# Minibinder variants against a uracil-DNA glycosylase-like protein

The target is a uracil-DNA glycosylase-like domain-containing protein from Spirochaetales.

Target sequence: MNNSQWNIFLQFRDEFKNLCNQWSQFSNELYPLQKESAKDTPDYNLETSIVYNKAYDEVQKTDKISFIVIGDNPGKEEQLSSNQKYLVGQSGRIAEGFFRRNPELSTDFRKNVLILNKTPVHTAKTVQLKYILKNGSKEIVELVNESQKKMAQLAFELHNGLYSNAEDGFPELWLVGYSELKKNGIFNGYRNELKKQYEGYSSWNKVFVYQHFSMNRFIVDLNEFRKNNNLPLKKCLEEIGGIHKNEIFSS

Starting binder sequence: PPGLNPDDYDDSELEYIRRELSIAYEQYPMAKLRGMTTAQLLRVLYDSFESDDDYEKFIKFVQAQRGK

Co-folded model of the target and the binder:
Amino acid sequence: MNNSQWNIFLQFRDEFKNLCNQWSQFSNELYPLQKESAKDTPDYNLETSIVYNKAYDEVQKTDKISFIVIGDNPGKEEQLSSNQKYLVGQSGRIAEGFFRRNPELSTDFRKNVLILNKTPVHTAKTVQLKYILKNGSKEIVELVNESQKKMAQLAFELHNGLYSNAEDGFPELWLVGYSELKKNGIFNGYRNELKKQYEGYSSWNKVFVYQHFSMNRFIVDLNEFRKNNNLPLKKCLEEIGGIHKNEIFSS
Amino acid sequence: PPGLNPDDYDDSELEYIRRELSIAYEQYPMAKLRGMTTAQLLRVLYDSFESDDDYEKFIKFVQAQRGK
Repeated sequence: MNNSQWNIFLQFRDEFKNLCNQWSQFSNELYPLQKESAKDTPDYNLETSIVYNKAYDEVQKTDKISFIVIGDNPGKEEQLSSNQKYLVGQSGRIAEGFFRRNPELSTDFRKNVLILNKTPVHTAKTVQLKYILKNGSKEIVELVNESQKKMAQLAFELHNGLYSNAEDGFPELWLVGYSELKKNGIFNGYRNELKKQYEGYSSWNKVFVYQHFSMNRFIVDLNEFRKNNNLPLKKCLEEIGGIHKNEIFSS
Repeated sequence: PPGLNPDDYDDSELEYIRRELSIAYEQYPMAKLRGMTTAQLLRVLYDSFESDDDYEKFIKFVQAQRGK
């Protein structure tokens, strides 16, 4: 990153760390809700209610950031005290494998990608945020909703700031998983705030929407497109990512 | 959630599910998946999806291949 990009990243990291510290004050109220929401899944060690991404503390000024990947929220592996990093579970292994198998993207998933979520609030599965929204106190519901709005603002400021200070059209911003971005989805508030933030900015042209990495949904979707389209990988990604972007953001 | 009833699947659908899990995840080789009960396999499948919408689409796709 150049000096301007590095300062934008540092400002993002400092602001996000402060927000996670503030929201973690509600951990005692969150833990029972998170535990109950997961009762029908295999047991796991619930250690962290609000997950900061420690991978941000390992970012070097010399690192090129080619992509910003927006997942849903931290899962079972991400919230472990031994990890405290985003996309390190099953979905993260699929994503890492994708970039490793496609060297034409010139991207190391752990070094050249900044990984965010739509909220730092942990649940074992994304759908379990619905339980928290239905059963939480007013303050907990406000936290979950505010965290989505703040994450959308931070994602825009980071992407637009890095993009505007680059000459090569990078980074791109990838929204991975879009079923909950629909009108009645859990992340409707995130979607609306993100669209608002990008109004009038050319960095919007580098926002793409894809299927989840889980169960190879992203890769299956890409391969289905490629059966009917003889295009380079990068063009296929732009086309599919644009199609899903229009499905989500066209009102 | 829908799709967790073992009786809703034939053997070819279950083998397809095992194959997709083994391709996606290194910790699930075919031998391990074939050693699970059908109920265990379906819970692993459900847990492997981030959203219920993607899970439901996958289940519909699997069942649409019935008889092929």

All structures and binding outcomes here are computed predictions, not experimental measurements.

## F49R and D53E

Relative to the starting design, F49R and D53E together make the predicted interaction with the target weaker. F49R replaces an aromatic ring in a binder loop with a positive charge, and D53E lengthens an acidic side chain in helix 4. Neither design can be placed reliably on the target, so contacts cannot explain the result or separate the changes. The starting sequence remains the working design.

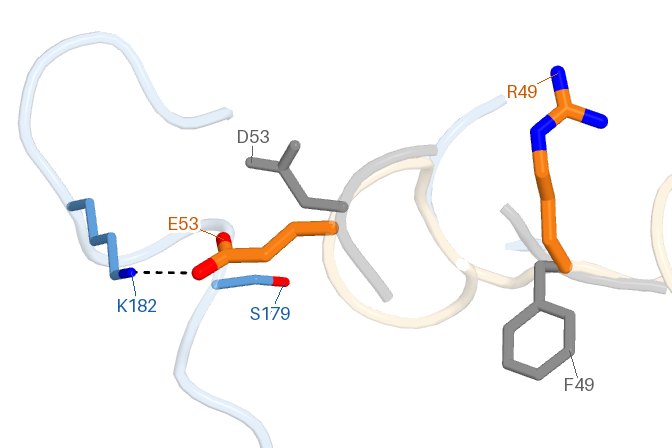
F49R and D53E with target S179 and K182, the old binder laid onto the new pose, with old side chains in gray, new ones in orange and target residues in blue. Each close-up shows one of several predicted models, with close polar atoms joined by dashes; a bond that most other predictions lack is treated as absent in the text.

## I23A

For the I23A variant, predicted binding is far stronger than that of the working design. With isoleucine at this helix 1 position, the binder has no dependable placement. With alanine it settles on the target, and the A23 backbone hydrogen-bonds to target N216. The likely reason is that a methyl group allows a close approach that the bulkier, branched isoleucine obstructs. I23A is carried forward.

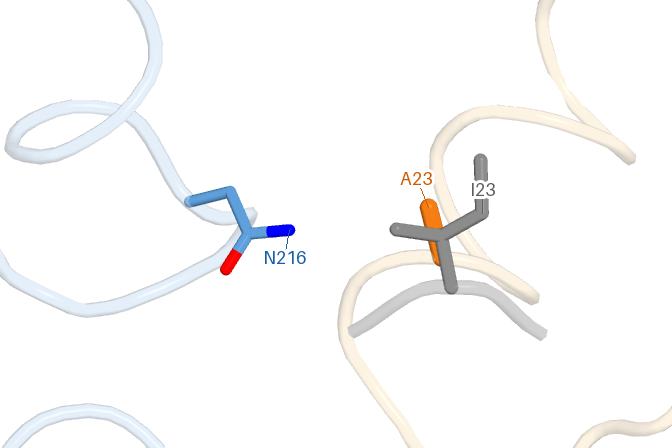
I23A with target N216.

## L21I

The binder carrying L21I roughly matches the working design in predicted binding. Leucine and isoleucine are hydrophobic and alike in size, and either rests against target M215 from helix 1. Elsewhere, binder Y46 gains packing against target K125, while binder E50 trades its hydrogen bonds with target T126 and V127 for others with S91 and S214. These shifts bring no clear net benefit, and the working design keeps L21.

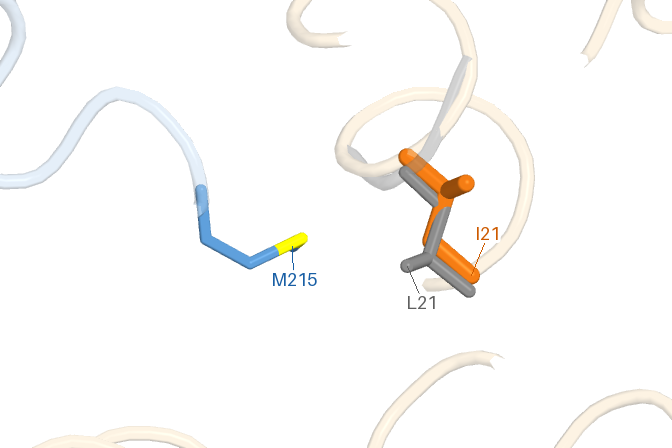
L21I with target M215.

## F49V

F49V is expected to impair binding severely. In the working design, the loop residue F49 lies against target M215 and R217, and its backbone hydrogen-bonds to target K125. With valine, the binder's position on the target becomes uncertain. Valine is still hydrophobic, but it is probably too short to cover the methionine and arginine side chains as a flat ring does. F49 stays.

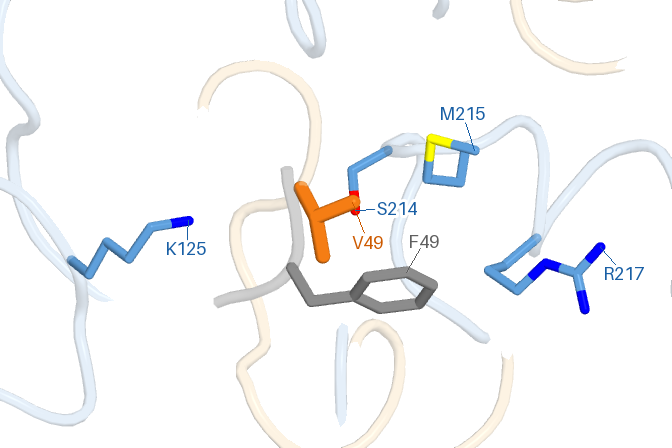
F49V with target K125, S214, M215 and R217.

## A23Y

Predicted binding by the A23Y variant trails that of the working design by a wide margin. Where A23 makes a backbone hydrogen bond to target N216, Y23 leaves the binder without a well-defined docking arrangement. Tyrosine thus resembles the original isoleucine, which supports the inference that this part of helix 1 has little room for a side chain. The change is dropped.

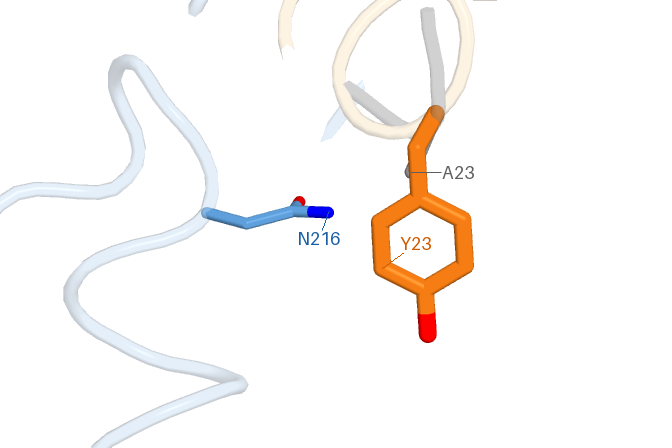
A23Y with target N216.

## Y46A and D53E

In the variant with Y46A and D53E, predicted recognition of the target is far poorer. Beforehand, Y46 in binder helix 3 hydrogen-bonds through its backbone to target K125, and binder D53 only grazes target S179. Afterwards there is no trustworthy model of the complex. Alanine could make the same backbone bond, so the tyrosine ring may help hold the binder in shape, but its role cannot be separated from the effect of D53E. Neither change is kept.

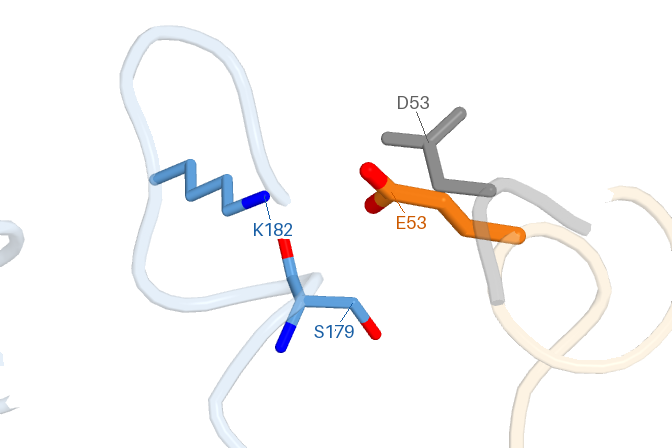
D53E with target S179 and K182.

## D54T

Relative to the working design, D54T makes the modelled interaction weaker. Threonine keeps the hydrogen bond from this helix 4 position to target S179 and adds packing against target R217. Binder E50 gains a hydrogen bond to target S214 and loses those to T126 and V127, though the same loss accompanies L21I without a net penalty. The contacts therefore give no clear cause. Aspartate's negative charge may better suit the start of a helix and the nearby target arginine. D54 stays.

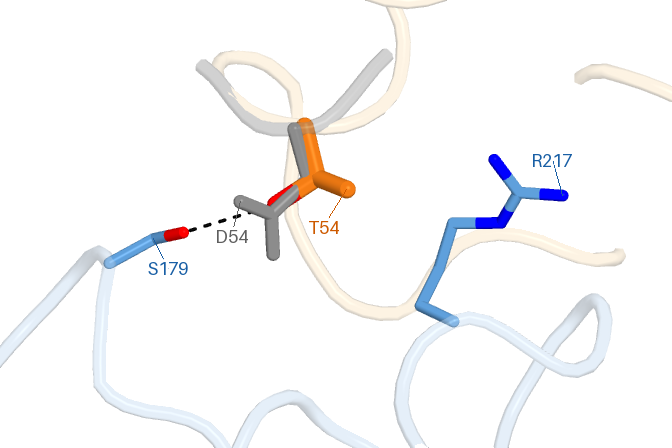
D54T with target S179 and R217.

## A23P

For the A23P variant, computed binding is far weaker than that of the working design. The arrangement in which the A23 backbone bonds to target N216 gives way to an uncertain placement. Proline is compact, but it lacks a backbone NH and tends to distort helices. Position 23 therefore appears to need a regular helical backbone as well as a small side chain. The working design keeps alanine.

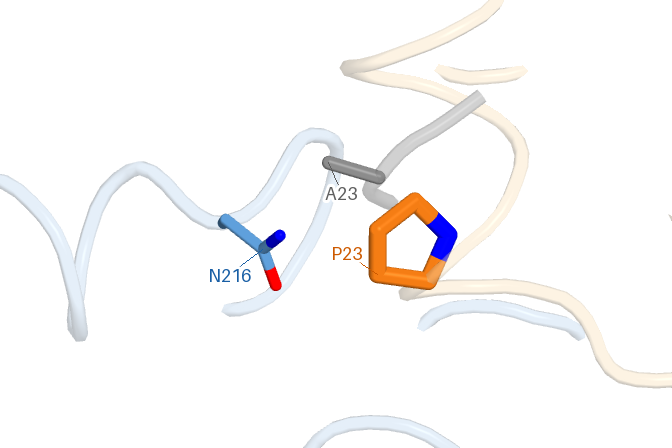
A23P with target N216.

## F61E

The binder carrying F61E is predicted to outperform the working design in binding the target. F61, in helix 4, makes no consistent contact with the target, whereas glutamate forms a salt bridge with target R217. The gain plausibly comes from replacing a hydrophobic group that contributes little to the interface with a charge that complements the arginine. F61E joins I23A in the working design.

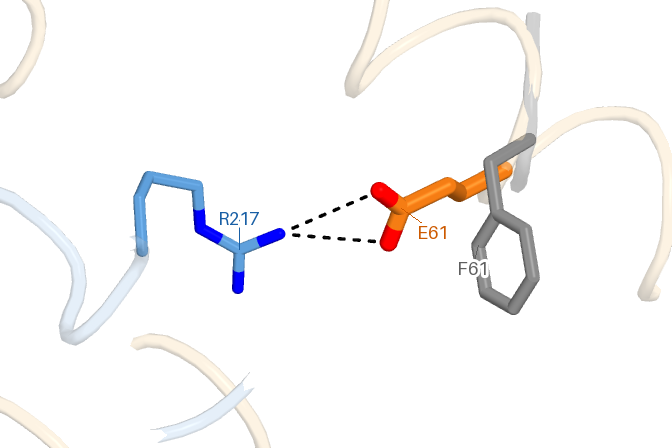
F61E with target R217.

## L21I in the presence of E61

L21I, now made in a binder that carries E61, is predicted to improve binding. Position 21 packs against target M215 both before and after, so the contacts do not explain the gain. Isoleucine's different branching may fit better once E61 engages target R217. Whatever the cause, a change that is neutral in one sequence can help in a close relative. L21I is carried forward.

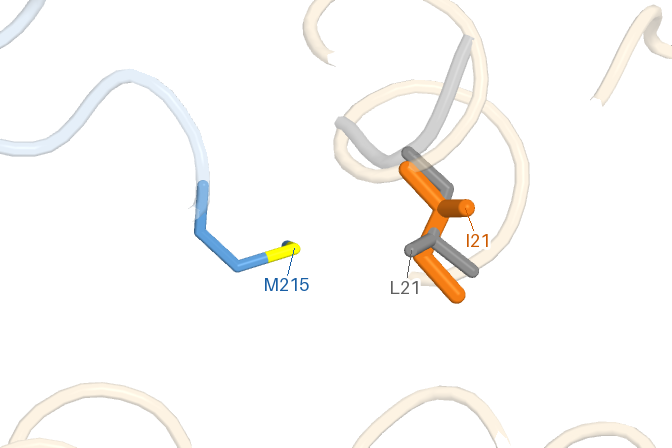
L21I with target M215.

## R43Y and E50W

Predicted binding by the variant with R43Y and E50W falls behind that of the working design. In helix 3, R43 hydrogen-bonds to the backbone of target D40, while Y43 instead rests on target P42. The loop residue E50 hydrogen-bonds to target T126 and V127 and packs against H212. W50 gives up those bonds, forms others with target D72 and S214, and spreads over D72, N73, G75, A124, K125, T126 and H212.

Binder Y46 also gains packing on target K125, and binder D47 meets target P42 and forms a salt bridge with K76. However, binder L45 loses target M215, and binder S51 loses target E180. The new rings may pull the binder away from contacts worth more than those they add, although neither change is tested alone. Both are dropped.

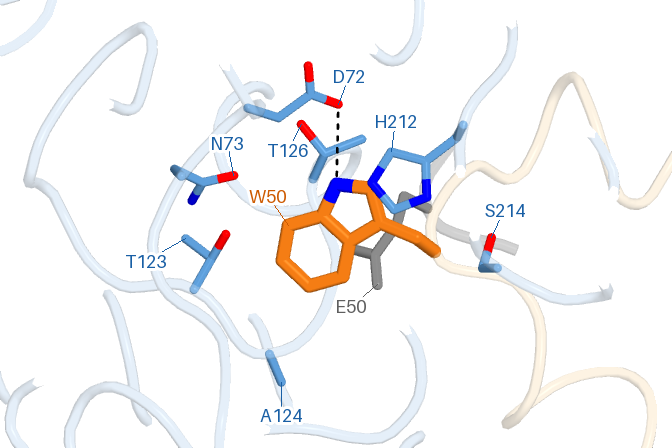
E50W with target D72, N73, T123, A124, T126, H212 and S214.

## S51K

In the S51K variant, modelled recognition of the target is much poorer. S51, in the loop before helix 4, sits against target E180 and hydrogen-bonds to it. With lysine, no convincing bound arrangement emerges. A positive charge might seem a good partner for E180, but the result suggests that this spot needs a short polar group and cannot accommodate a long chain. S51 stays.

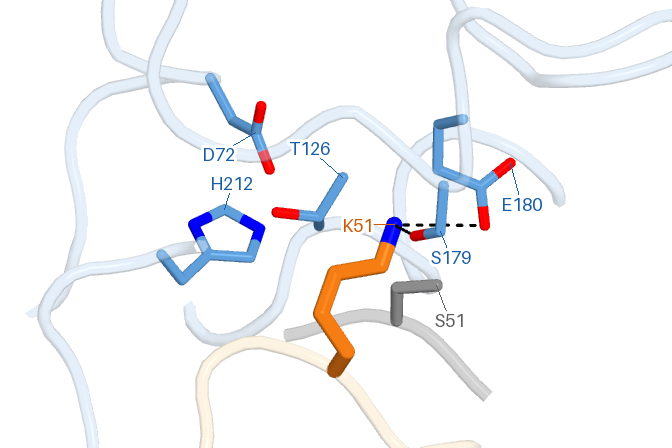
S51K with target D72, T126, S179, E180 and H212.

## Y25F

Relative to the working design, Y25F makes the predicted interaction far weaker. The loop residue Y25 lies against target Q90, I94 and M215 and hydrogen-bonds to the M215 backbone. Phenylalanine still touches Q90 and M215 but loses both the bond and I94. Binder A24 leaves target N216 and gains a backbone bond to Q90, while binder R43 and L45 lose target D40 and M215, respectively. Only a hydroxyl is removed, so it probably helps align much of the interface. Y25 stays.

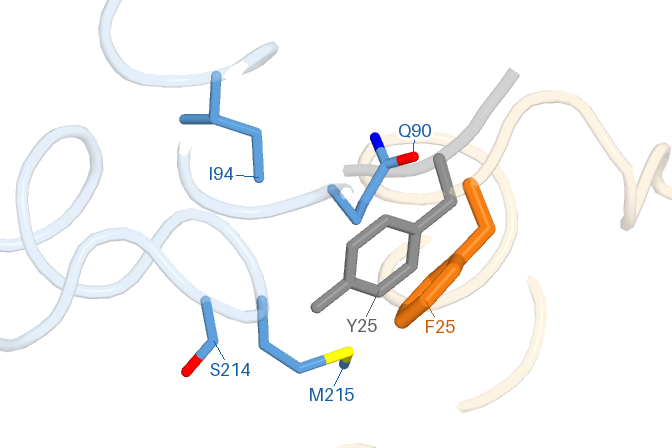
Y25F with target Q90, I94, S214 and M215.

## Q27D

For the Q27D variant, predicted binding is about level with that of the working design. The loop residue Q27 only brushes target Q90, and aspartate forms a salt bridge with target R93. The attraction may be offset by the cost of stripping water from the charges or restraining the loop, so a new salt bridge need not mean a gain. The change is not kept.

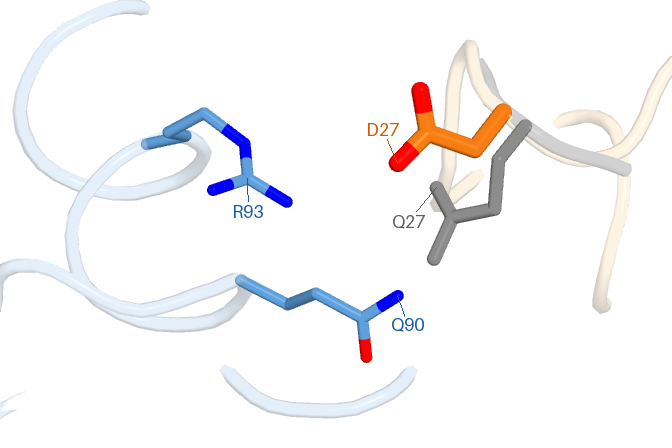
Q27D with target Q90 and R93.

## F58A

The binder carrying F58A greatly underperforms the working design in predicted binding. From helix 4, F58 covers target M215 and R217, while alanine makes no lasting contact. Binder E20 also loses its salt bridge to target R217, and binder E50 and S51 lose hydrogen bonds to the target's T126 backbone and E180, respectively. New packing of binder P1, R43 and Y46 on target D40, P42 and K125 does not compensate. The ring seems to seat the binder so that its polar contacts can form. F58 stays.

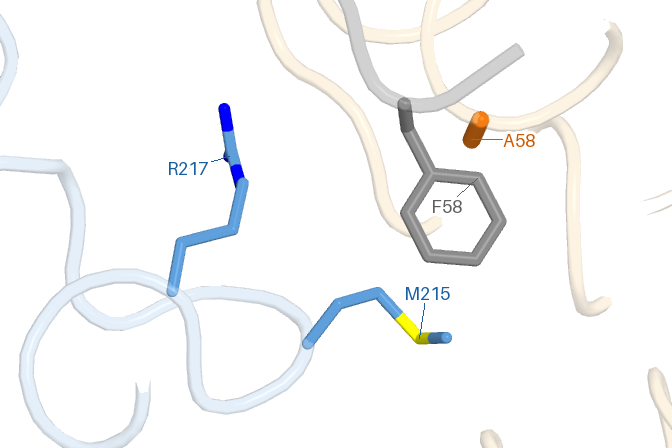
F58A with target M215 and R217.

## S48A and D53L

S48A and D53L together are expected to improve binding. Position 48, in helix 3, packs against target M215 as either serine or alanine. In helix 4, D53 has only a marginal contact with target S179, whereas leucine lies against both S179 and E180. Binder D52 also gains packing on target V127. Alanine may better suit the helix and the nonpolar methionine, and leucine removes a negative charge near E180, but neither can be credited alone. Both enter the working design.

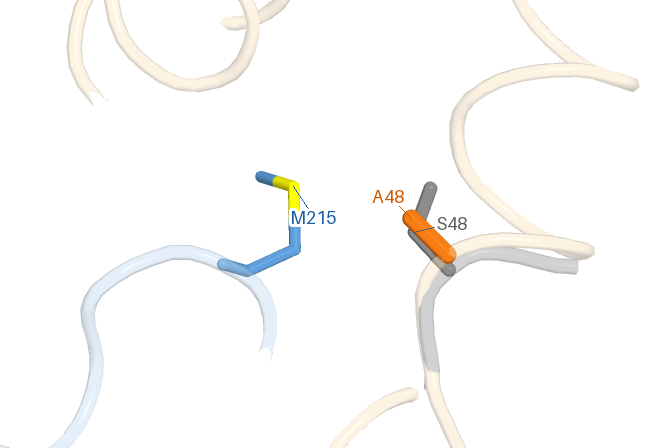
S48A with target M215.

## E50N and D52W

Computed binding by the variant with E50N and D52W falls far short of that of the working design. E50 hydrogen-bonds to the backbones of target T126 and V127 and packs against H212. The shorter N50 bonds to target D72 and, backbone to backbone, to T126, losing V127 and H212. Position 52, in helix 4, touches target V127 as either aspartate or tryptophan. Binder A23 also loses its bond to target N216, suggesting a wider shift that either change could cause. Neither is kept.

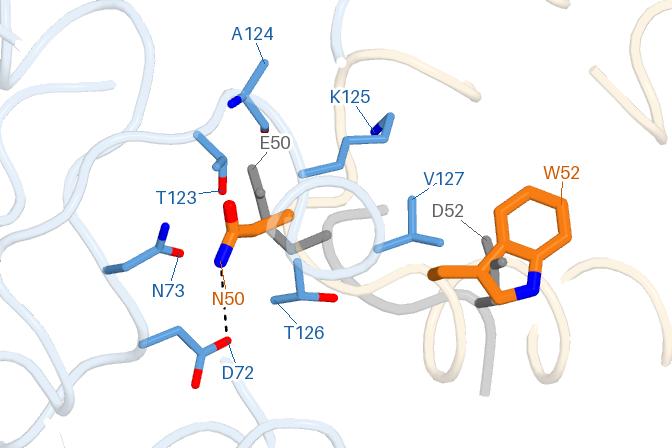
E50N and D52W with target D72, N73, T123, A124, K125, T126 and V127.

## The resulting design

The best design overall carries L21I, I23A, S48A, D53L and F61E. Its predicted binding is far better than that of the starting design, and its interface is modelled with confidence.

Final binder sequence: PPGLNPDDYDDSELEYIRREISAAYEQYPMAKLRGMTTAQLLRVLYDAFESDLDYEKFIKEVQAQRGK

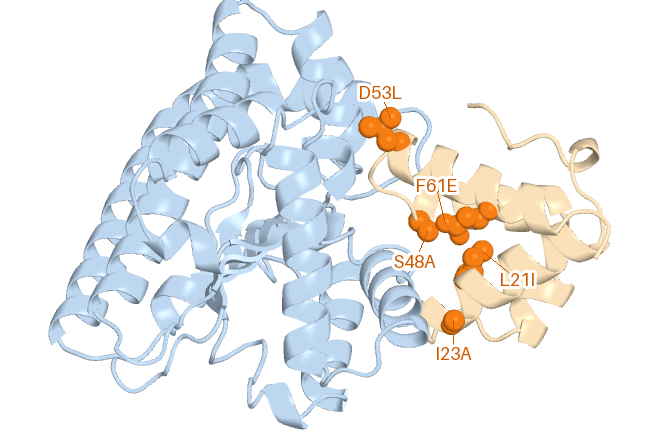
The whole final complex, with the target in pale blue, the binder in pale orange and side chains that differ from the start as orange spheres.

## What this target wants from a binder

The predictions favor a hydrophobic cluster around target M215, supplied by binder I21, A24, Y25, L45, A48, F49 and F58. The strongest evidence is for the aromatics: phenylalanine at 49 and 58, where it also covers target R217, and tyrosine at 25, whose hydroxyl reaches the M215 backbone. Nearby, binder position 23 does best with small, helix-friendly alanine, its backbone bonded to target N216.

Around this cluster, the favored binder pairs acidic E20 and E61 with target R217, and short polar S51 and D54 with target E180 and S179, respectively. The backbones of binder Y46 and F49 bond to target K125, and binder E50 engages target T126 and V127. Nonpolar A48 and L53 are favored as a pair, and I21 shows an advantage only with E61 present.

The predictions argue against bulk or proline at binder position 23, smaller side chains at 49 or 58, loss of the hydroxyl at 25, lysine at 51 and threonine at 54. Replacing E50 and introducing D53E are also suspect, though each is seen only alongside another change. Added contacts toward target R93, D72 or P42 bring no predicted gain in these variants, so preserving the arrangement around target M215, N216 and R217 comes first.